# Reading a minibinder interface on a Bacillaceae protein

The target is a Bacillaceae protein annotated as "group-specific protein", possibly just one domain of it. Its binding site spans helices, strands and loops, mixing charged side chains with hydrophobic patches.

Target sequence: MKVYVGHQNVTNEGLHNLILNSEILKKHQFIFSENVTNEKECLKKCEVMIADVSYPTIPLGIEMGWADNYKIDIICVCVKGTAISSHLTRMSKEILIYTESVDLVEKLEWLFETQYNRNKKLRE

Starting minibinder, 92 residues: QNLQEIFNNLNPEQRERYRAYKRAAREVYREFRRRHPRKGFNWSPEDGAFRQRLGDAQWAMLALMLESAATGSRTPADLRAEFRRLLDAAAQ

Predicted starting complex, target first:
Amino acid sequence: MKVYVGHQNVTNEGLHNLILNSEILKKHQFIFSENVTNEKECLKKCEVMIADVSYPTIPLGIEMGWADNYKIDIICVCVKGTAISSHLTRMSKEILIYTESVDLVEKLEWLFETQYNRNKKLRE
Amino acid sequence: QNLQEIFNNLNPEQRERYRAYKRAAREVYREFRRRHPRKGFNWSPEDGAFRQRLGDAQWAMLALMLESAATGSRTPADLRAEFRRLLDAAAQ
């Protein structure tokens, strides 16, 4: 599955390494917005967008608008204790509340494993 | 409690225990979502409160997995009951 990670306020090198080392998440192609030349065209080819809305940026809001228009599933993630914008989260399929990067990766693993099984229903 | 530091310092045996705990937690969480398939998907205040409680429960489960992996004190079966209790409390 191609997963687009939207523009973020801070560098997420720790998150990138945790995803690369996750046996569950590494099965998917994670595309980080900072590594993309044409975000709109790249996002159009993705199936899921992860949007960290803890401290949202204007580029993130634009990407979420594109994803919503393309009918791409948006997963909002938010640091515990921050204010959550209802305007941004209304576009999302799921909201995950996290405390640190290890916690976020664990919750993404659970979501991808449970959401894949529930949506596919191939062997159940 | 610095769970990132615990995670980074696990040796290979402890990481294998952690992976086993993660598999058990994933199975318990899947069972939980079957019992609550729509909870947390709406924009109601009740679903917002549930999402906060669920986040807290998952954090507690992560802490249990990492601390148990570091110490070797429990089996995956021992943790399943605790995982269920934490998730069920979040669902109320």
């Amino acid at each position: 599955m191609k997963v687009y990670v939207g523009h973020q306020n801070v560098t997420n090198e720790g998150l990138h390494n945790l995803i690369l080392n996750s046996e569950i998440l590494k099965k998917h192609q994670f595309i980080f917005s900072e590594n993309v030349t044409n975000e709109k065209e790249c996002l159009k080819k993705c199936e899921v967008m992860i949007a960290d809305v803890s401290y949202p940026t204007i580029p993130l809001g634009i990407e979420m608008g594109w994803a919503d228009n393309y009918k791409i599933d948006i997963i909002c993630v938010c640091v515990k204790g921050t204010a959550i914008s209802s305007h941004l989260t209304r576009m999302s399929k799921e909201i995950l509340i996290y405390t640190e990067s290890v916690d976020l990766v664990e919750k993404l693993e659970w979501l991808f494993e449970t959401q894949y099984n529930r949506n596919k229903k191939l062997r159940e | 409690q610095n769970l990132q530091e615990i995670f980074n310092n696990l040796n290979p045996e402890q990481r294998e225990r952690y992976r086993a705990y993660k598999r058990a937690a994933r199975e318990v969480y899947r069972e939980f979502r079957r019992r609550h398939p729509r909870k947390g998907f709406n924009w109601s205040p009740e679903d917002g409160a549930f999402r906060q409680r669920l986040g807290d429960a998952q954090w507690a489960m992560l802490a249990l997995m990492l601390e148990s992996a570091a110490t070797g004190s429990r089996t995956p079966a021992d943790l399943r009951a605790e995982f269920r209790r934490l998730l069920d409390a979040a669902a109320q």

All structures and binding effects here are computed predictions, not experimental measurements. Each variant is built on the best design so far and compared with it. Residues belong to the binder unless assigned to the target.

## 1. R51Q and W59T

What happens when R51Q and W59T shrink two side chains on helix 3?

Prediction: a large gain, and both mutations are kept. W59 lay against target T99, E100 and D103, whereas T59 hydrogen-bonds to target D103 and K107. A small hydroxyl-bearing residue plausibly suits this charged patch. However, Q51 also loosens contact with target I95, and R38 gains packing, so neither mutation takes sole credit.

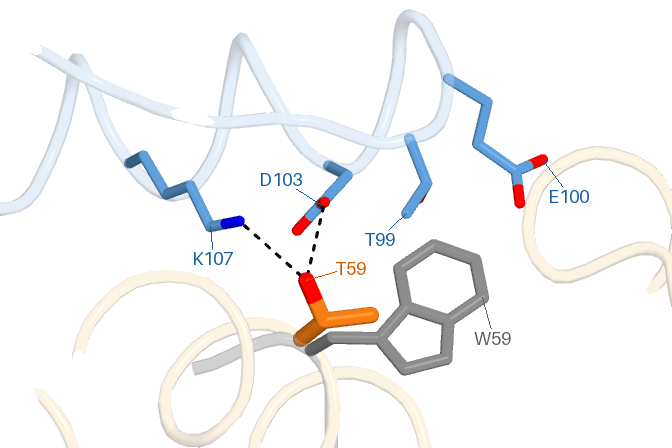
W59T near target D103 and K107, with the old side chain gray, the new one orange and target residues blue. Dashes in these pictures mark polar contacts in a single prediction; the discussion ignores those that don't recur across predictions.

## 2. Y29F and D56E

How much do Y29F in helix 2 and D56E in helix 3 matter?

Prediction: affinity falls sharply. F29 still meets target W110 but leaves target T114, while E56 preserves the salt bridge to target K80. Elsewhere, R30 and R38 lose hydrogen bonds, which may contribute.

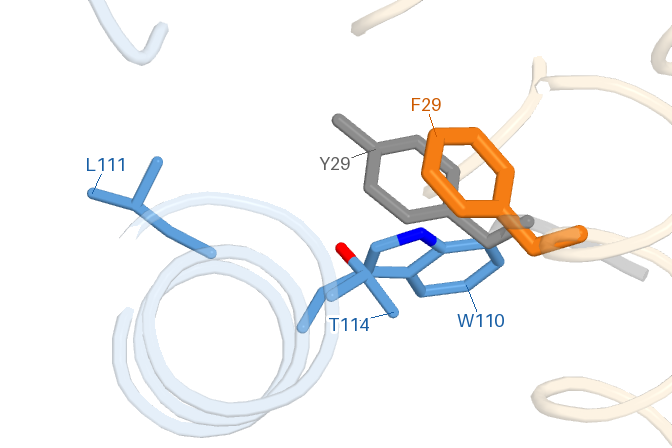
Y29F beside target W110, L111 and T114.

## 3. Q4E, F7L and D78E

What follows from Q4E and F7L in helix 1, with D78E in helix 4?

Prediction: essentially no change, so the variant is not kept. E4 puts a negative charge near target E100 and loses a hydrogen bond to the backbone of target V102. L7 gives up most of phenylalanine's packing against target L18 and V102. These contacts appear dispensable here.

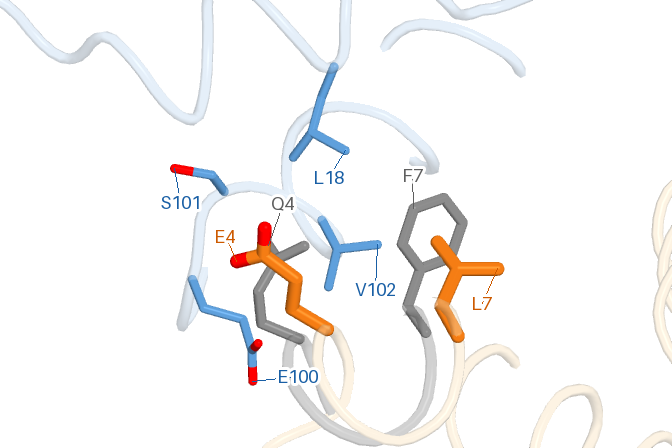
Q4E and F7L with target L18, E100 and V102.

## 4. L3H, K22I and F41M

Where does a variant rank with L3H in helix 1, K22I in helix 2 and the loop mutation F41M?

Prediction: far lower. Isoleucine cannot form lysine's salt bridges to target E106 and E109, a plausible cost. The binder also sits differently, with H3 grazing target E106, I22 against target E113 and M41 against target R90.

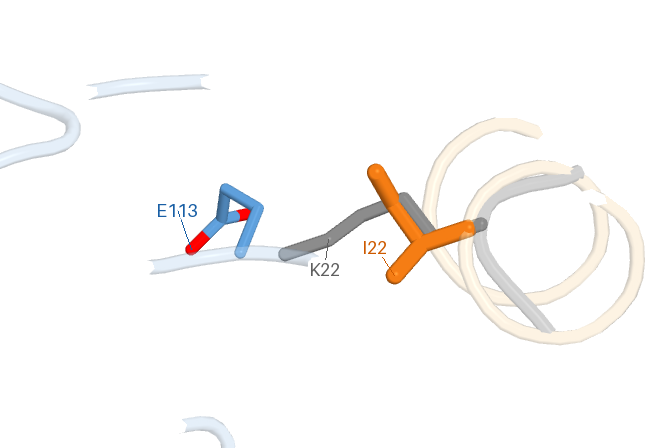
K22I near target E113, with the old binder overlaid on the new pose.

## 5. Y29V, R38I and Q58E

What if Y29V joins R38I in the loop and Q58E in helix 3?

Prediction: affinity stays about level, and the best design so far stands. V29 and E58 both still reach target W110. I38 loses arginine's polar bonds to target D73 and Y116 but stays against target K93, E94 and Q115. The retained packing may be enough.

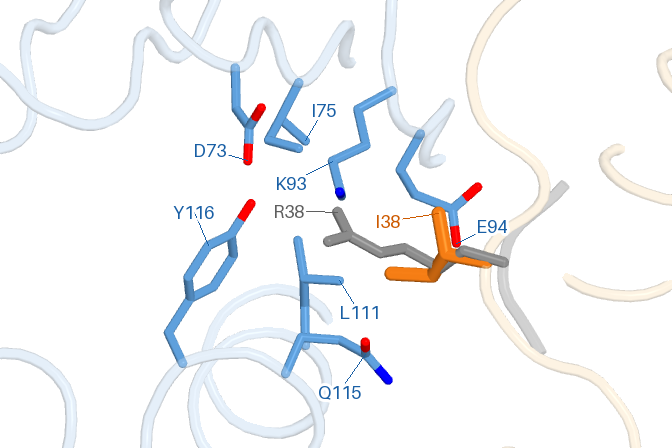
R38I among target D73, K93, E94, Q115 and Y116.

## 6. F41I and D56F

How does the binder fare with F41I and D56F?

Prediction: a large loss. F56 only brushes target K80, where aspartate made a salt bridge, and position 41 shifts from target M91 and K93 to target R90. Leaving K80 of the target without its charge partner is one likely cost.

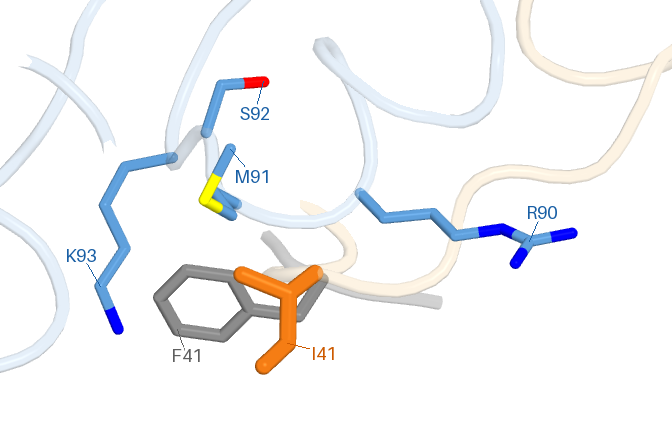
F41I beside target R90, M91 and K93.

## 7. Q4F, F7A and K22I

What comes of combining Q4F, F7A and K22I?

Prediction: the variant ranks far lower. It cannot be placed reliably on the target, so its contacts are unknown. The mutations remove Q4's amide, F7's ring and the K22 charge that paired with target E106 and E109.

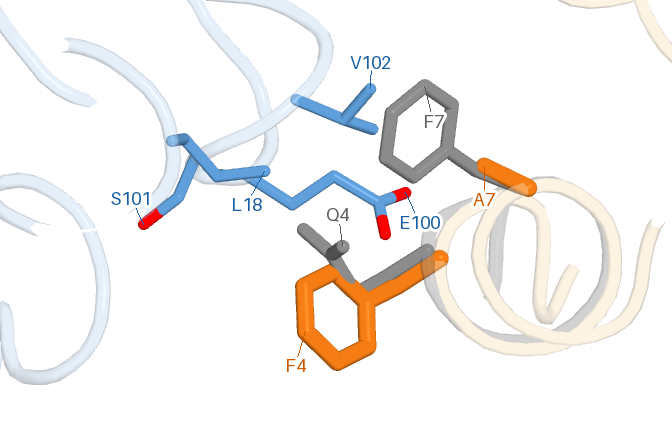
Q4F and F7A near target L18, E100 and V102, with the variant overlaid on the earlier pose.

## 8. N2S, F7L and R34E

And if F7L comes with N2S near the N-terminus and R34E in helix 2?

Prediction: affinity rises, and all three mutations carry forward. S2, like asparagine, only grazes target E100, L7 packs less than phenylalanine did, and position 34 has no stable target contact before or after. The contacts do not explain this gain.

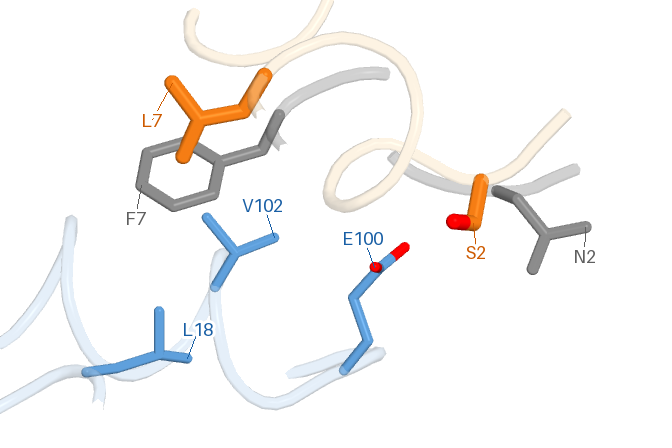
F7L and N2S with target L18, E100 and V102.

## 9. L3Y, Y29F and F41G

Which way do L3Y, Y29F and F41G move the ranking?

Prediction: higher, making this the best design so far. Y3 keeps leucine's contacts with target E100, and its ring also reaches the hydrophobic target V102. F29 holds both W110 and T114 of the target this time. G41 gives up target M91, but its flexibility may help W43 settle against target K93. R30 also gains a salt bridge to target E113. The individual contributions remain unresolved.

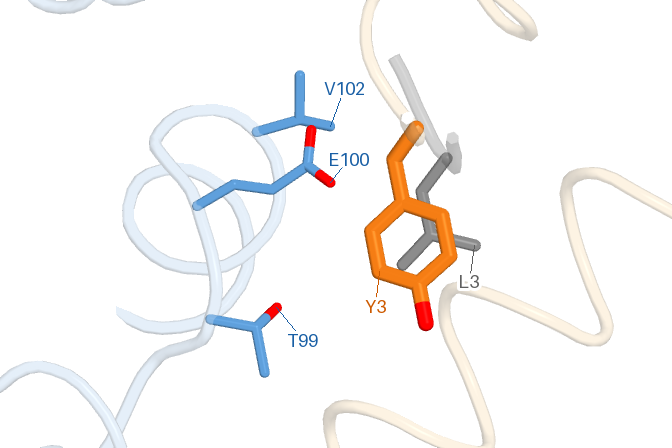
L3Y beside target T99, E100 and V102.

## 10. Q4E, W43F and D47E

What is the effect of Q4E with W43F in the loop and D47E in helix 3?

Prediction: a loss. W43 hydrogen-bonded to target T89 and S92 and lay across target K93, E94 and I95. Phenylalanine, smaller and lacking the indole NH, keeps only target I95. This is the likeliest cause, since E4 retains its contacts and E47 makes no lasting ones.

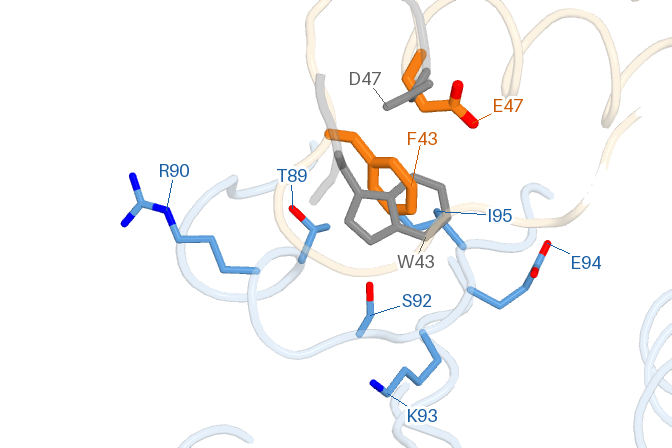
W43F and D47E with target T89, S92, K93, E94 and I95.

## 11. K22S and G40E

How does K22S perform alongside the loop mutation G40E?

Prediction: affinity falls steeply. S22 hydrogen-bonds to target E106, probably a poor substitute for salt bridges to target E106 and E109. E40 merely skims target K93, and R38 loses its salt bridge to target D73.

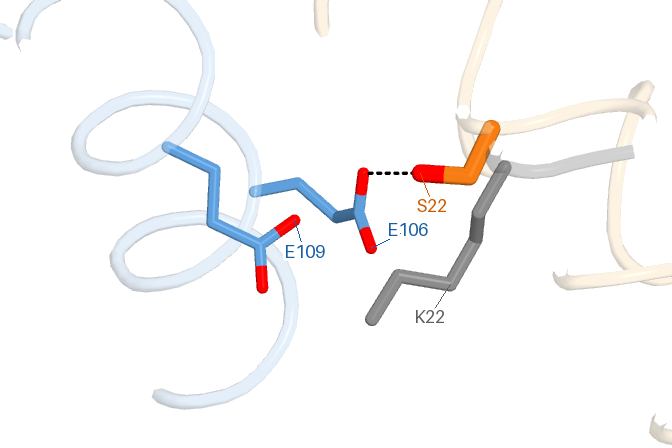
K22S with target E106 and E109.

## 12. K22L, Q52M and L62V

What about K22L with Q52M and L62V in helix 3?

Prediction: a large loss, with no dependable binding geometry. Previously, Q52 rested on target I97, and L62 on target V102 and D103. The missing K22 charge is again a suspect, though it is not tested alone.

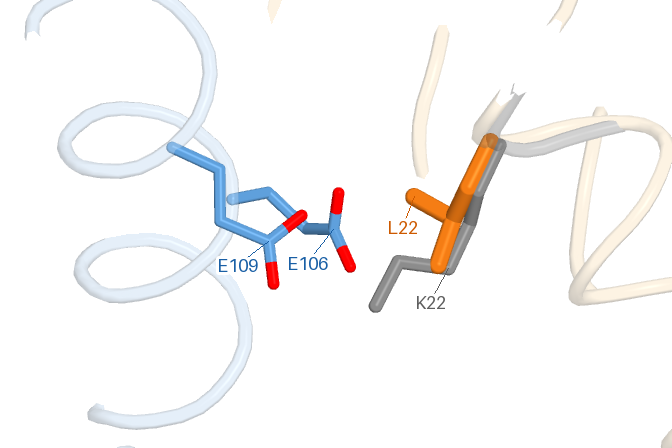
K22L near target E106 and E109, with the variant overlaid on the earlier pose.

## 13. W43E, D56Y and T59R

Where do W43E, D56Y and T59R leave the design?

Prediction: it ranks far lower, and its placement is uncertain. The loop's indole, the acid facing target K80 and the hydroxyl bonded to target D103 and K107 all disappear together. Any of them could matter.

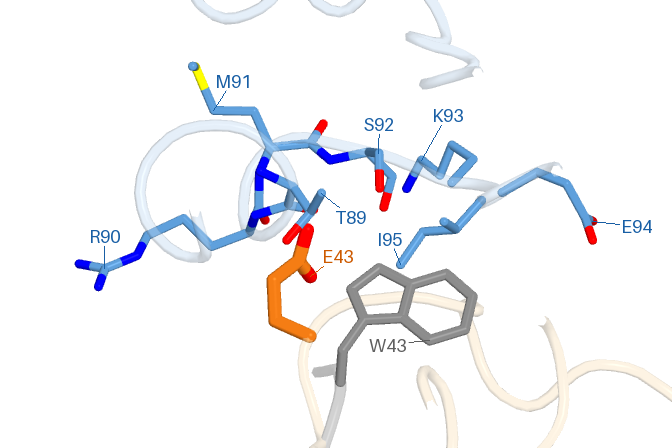
W43E near target T89, S92 and I95, with the variant overlaid on the earlier pose.

## 14. Y18E and D56Y

What if D56Y is paired with Y18E in helix 2?

Prediction: affinity falls markedly, and no reliable pose emerges. Y18 hydrogen-bonded to target E106, which could repel a glutamate, and Y56 cannot form the salt bridge to target K80.

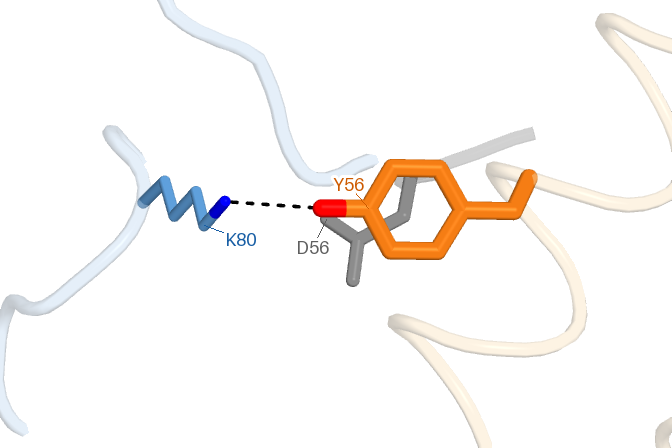
D56Y with target K80.

## 15. Y18V, R38F and Q52F

How does the site respond to the hydrophobic trio Y18V, R38F and Q52F?

Prediction: a large loss. F38 adds packing with target L111, and F52 with target I84, but polar bonds to target D73, Y116 and E106 vanish. Because variant 5 tolerates losing R38, suspicion leans toward the missing Y18 hydrogen bond or the bulk of the new rings.

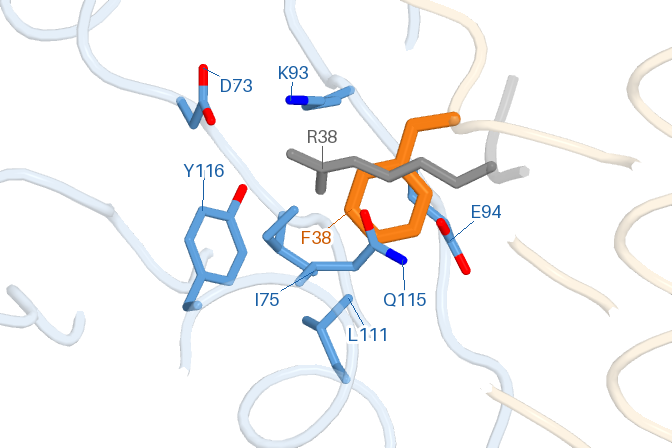
R38F among target D73, E94, L111, Q115 and Y116.

## 16. L7W, F29Y and G41K

What do the larger side chains of L7W, F29Y and G41K bring?

Prediction: a lower rank. K41 forms a salt bridge with target D68, and Y29 keeps the same partners. However, both W7 and the nearby Y3 lose hold of target V102, which may outweigh the new bridge.

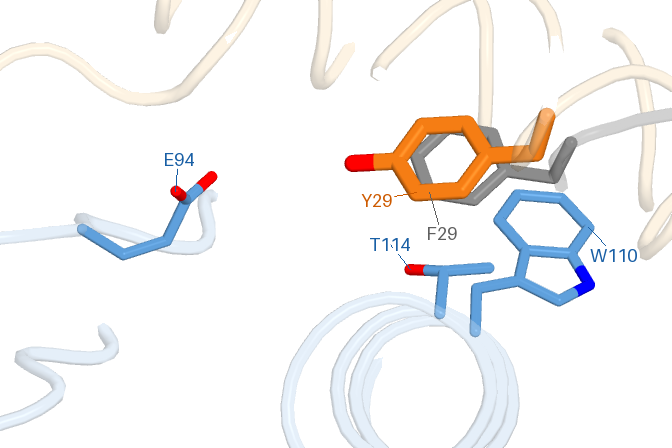
F29Y beside target E94, W110 and T114.

## 17. K22N, T59E and F83M

How do K22N and T59E fare with F83M in helix 4?

Prediction: affinity falls. N22 replaces salt bridges with hydrogen bonds to target E106, E109 and W110. E59 loses threonine's hydrogen bonds and sets a negative charge beside target D103, while M83 loses contact with target W110. Each could contribute.

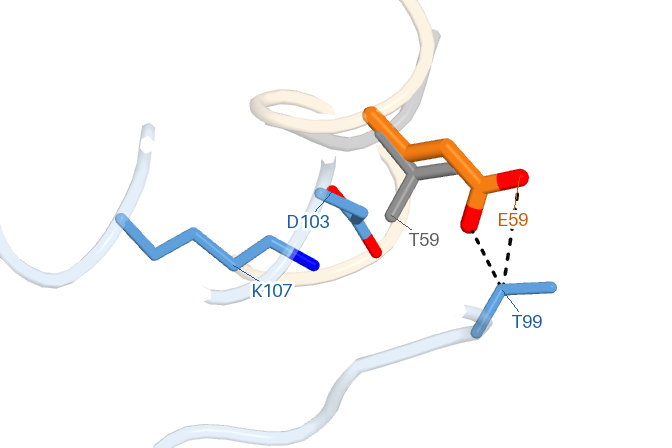
T59E with target T99, D103 and K107.

## What the predictions favor

Variant 9 is the overall best, ranking far above the start in predicted binding. It carries N2S, L3Y, F7L, Y29F, R34E, F41G, R51Q and W59T.

Final sequence: QSYQEILNNLNPEQRERYRAYKRAAREVFREFRERHPRKGGNWSPEDGAFQQRLGDAQTAMLALMLESAATGSRTPADLRAEFRRLLDAAAQ

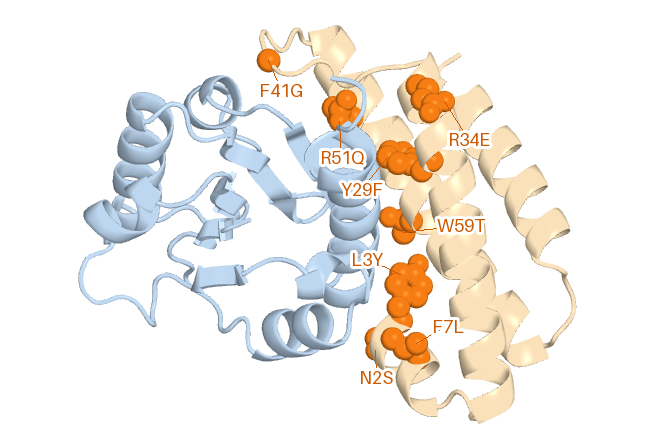
The final complex, with the target pale blue, the binder pale orange and side chains that differ from the start as orange spheres.

Because mutations always come in groups, preferences at single positions are inferences. The predictions favor matched charges, with K22 facing target E106 and E109, and D56 facing target K80. Every variant that replaces either ranks lower. They also favor hydrogen bonds from Y18 to target E106, from a small T59 to target D103 and K107, and from the W43 indole to target T89 and S92.

Hydrophobic packing completes the modelled interface. Y3, L7 and L62 gather around target V102, while F29, M61 and F83 cover target W110. Positions 4 and 38 appear to allow some variation. The changes to avoid are neutralizing position 22, enlarging position 56, shrinking W43 and replacing the hydroxyl-bearing residues at 18 and 59.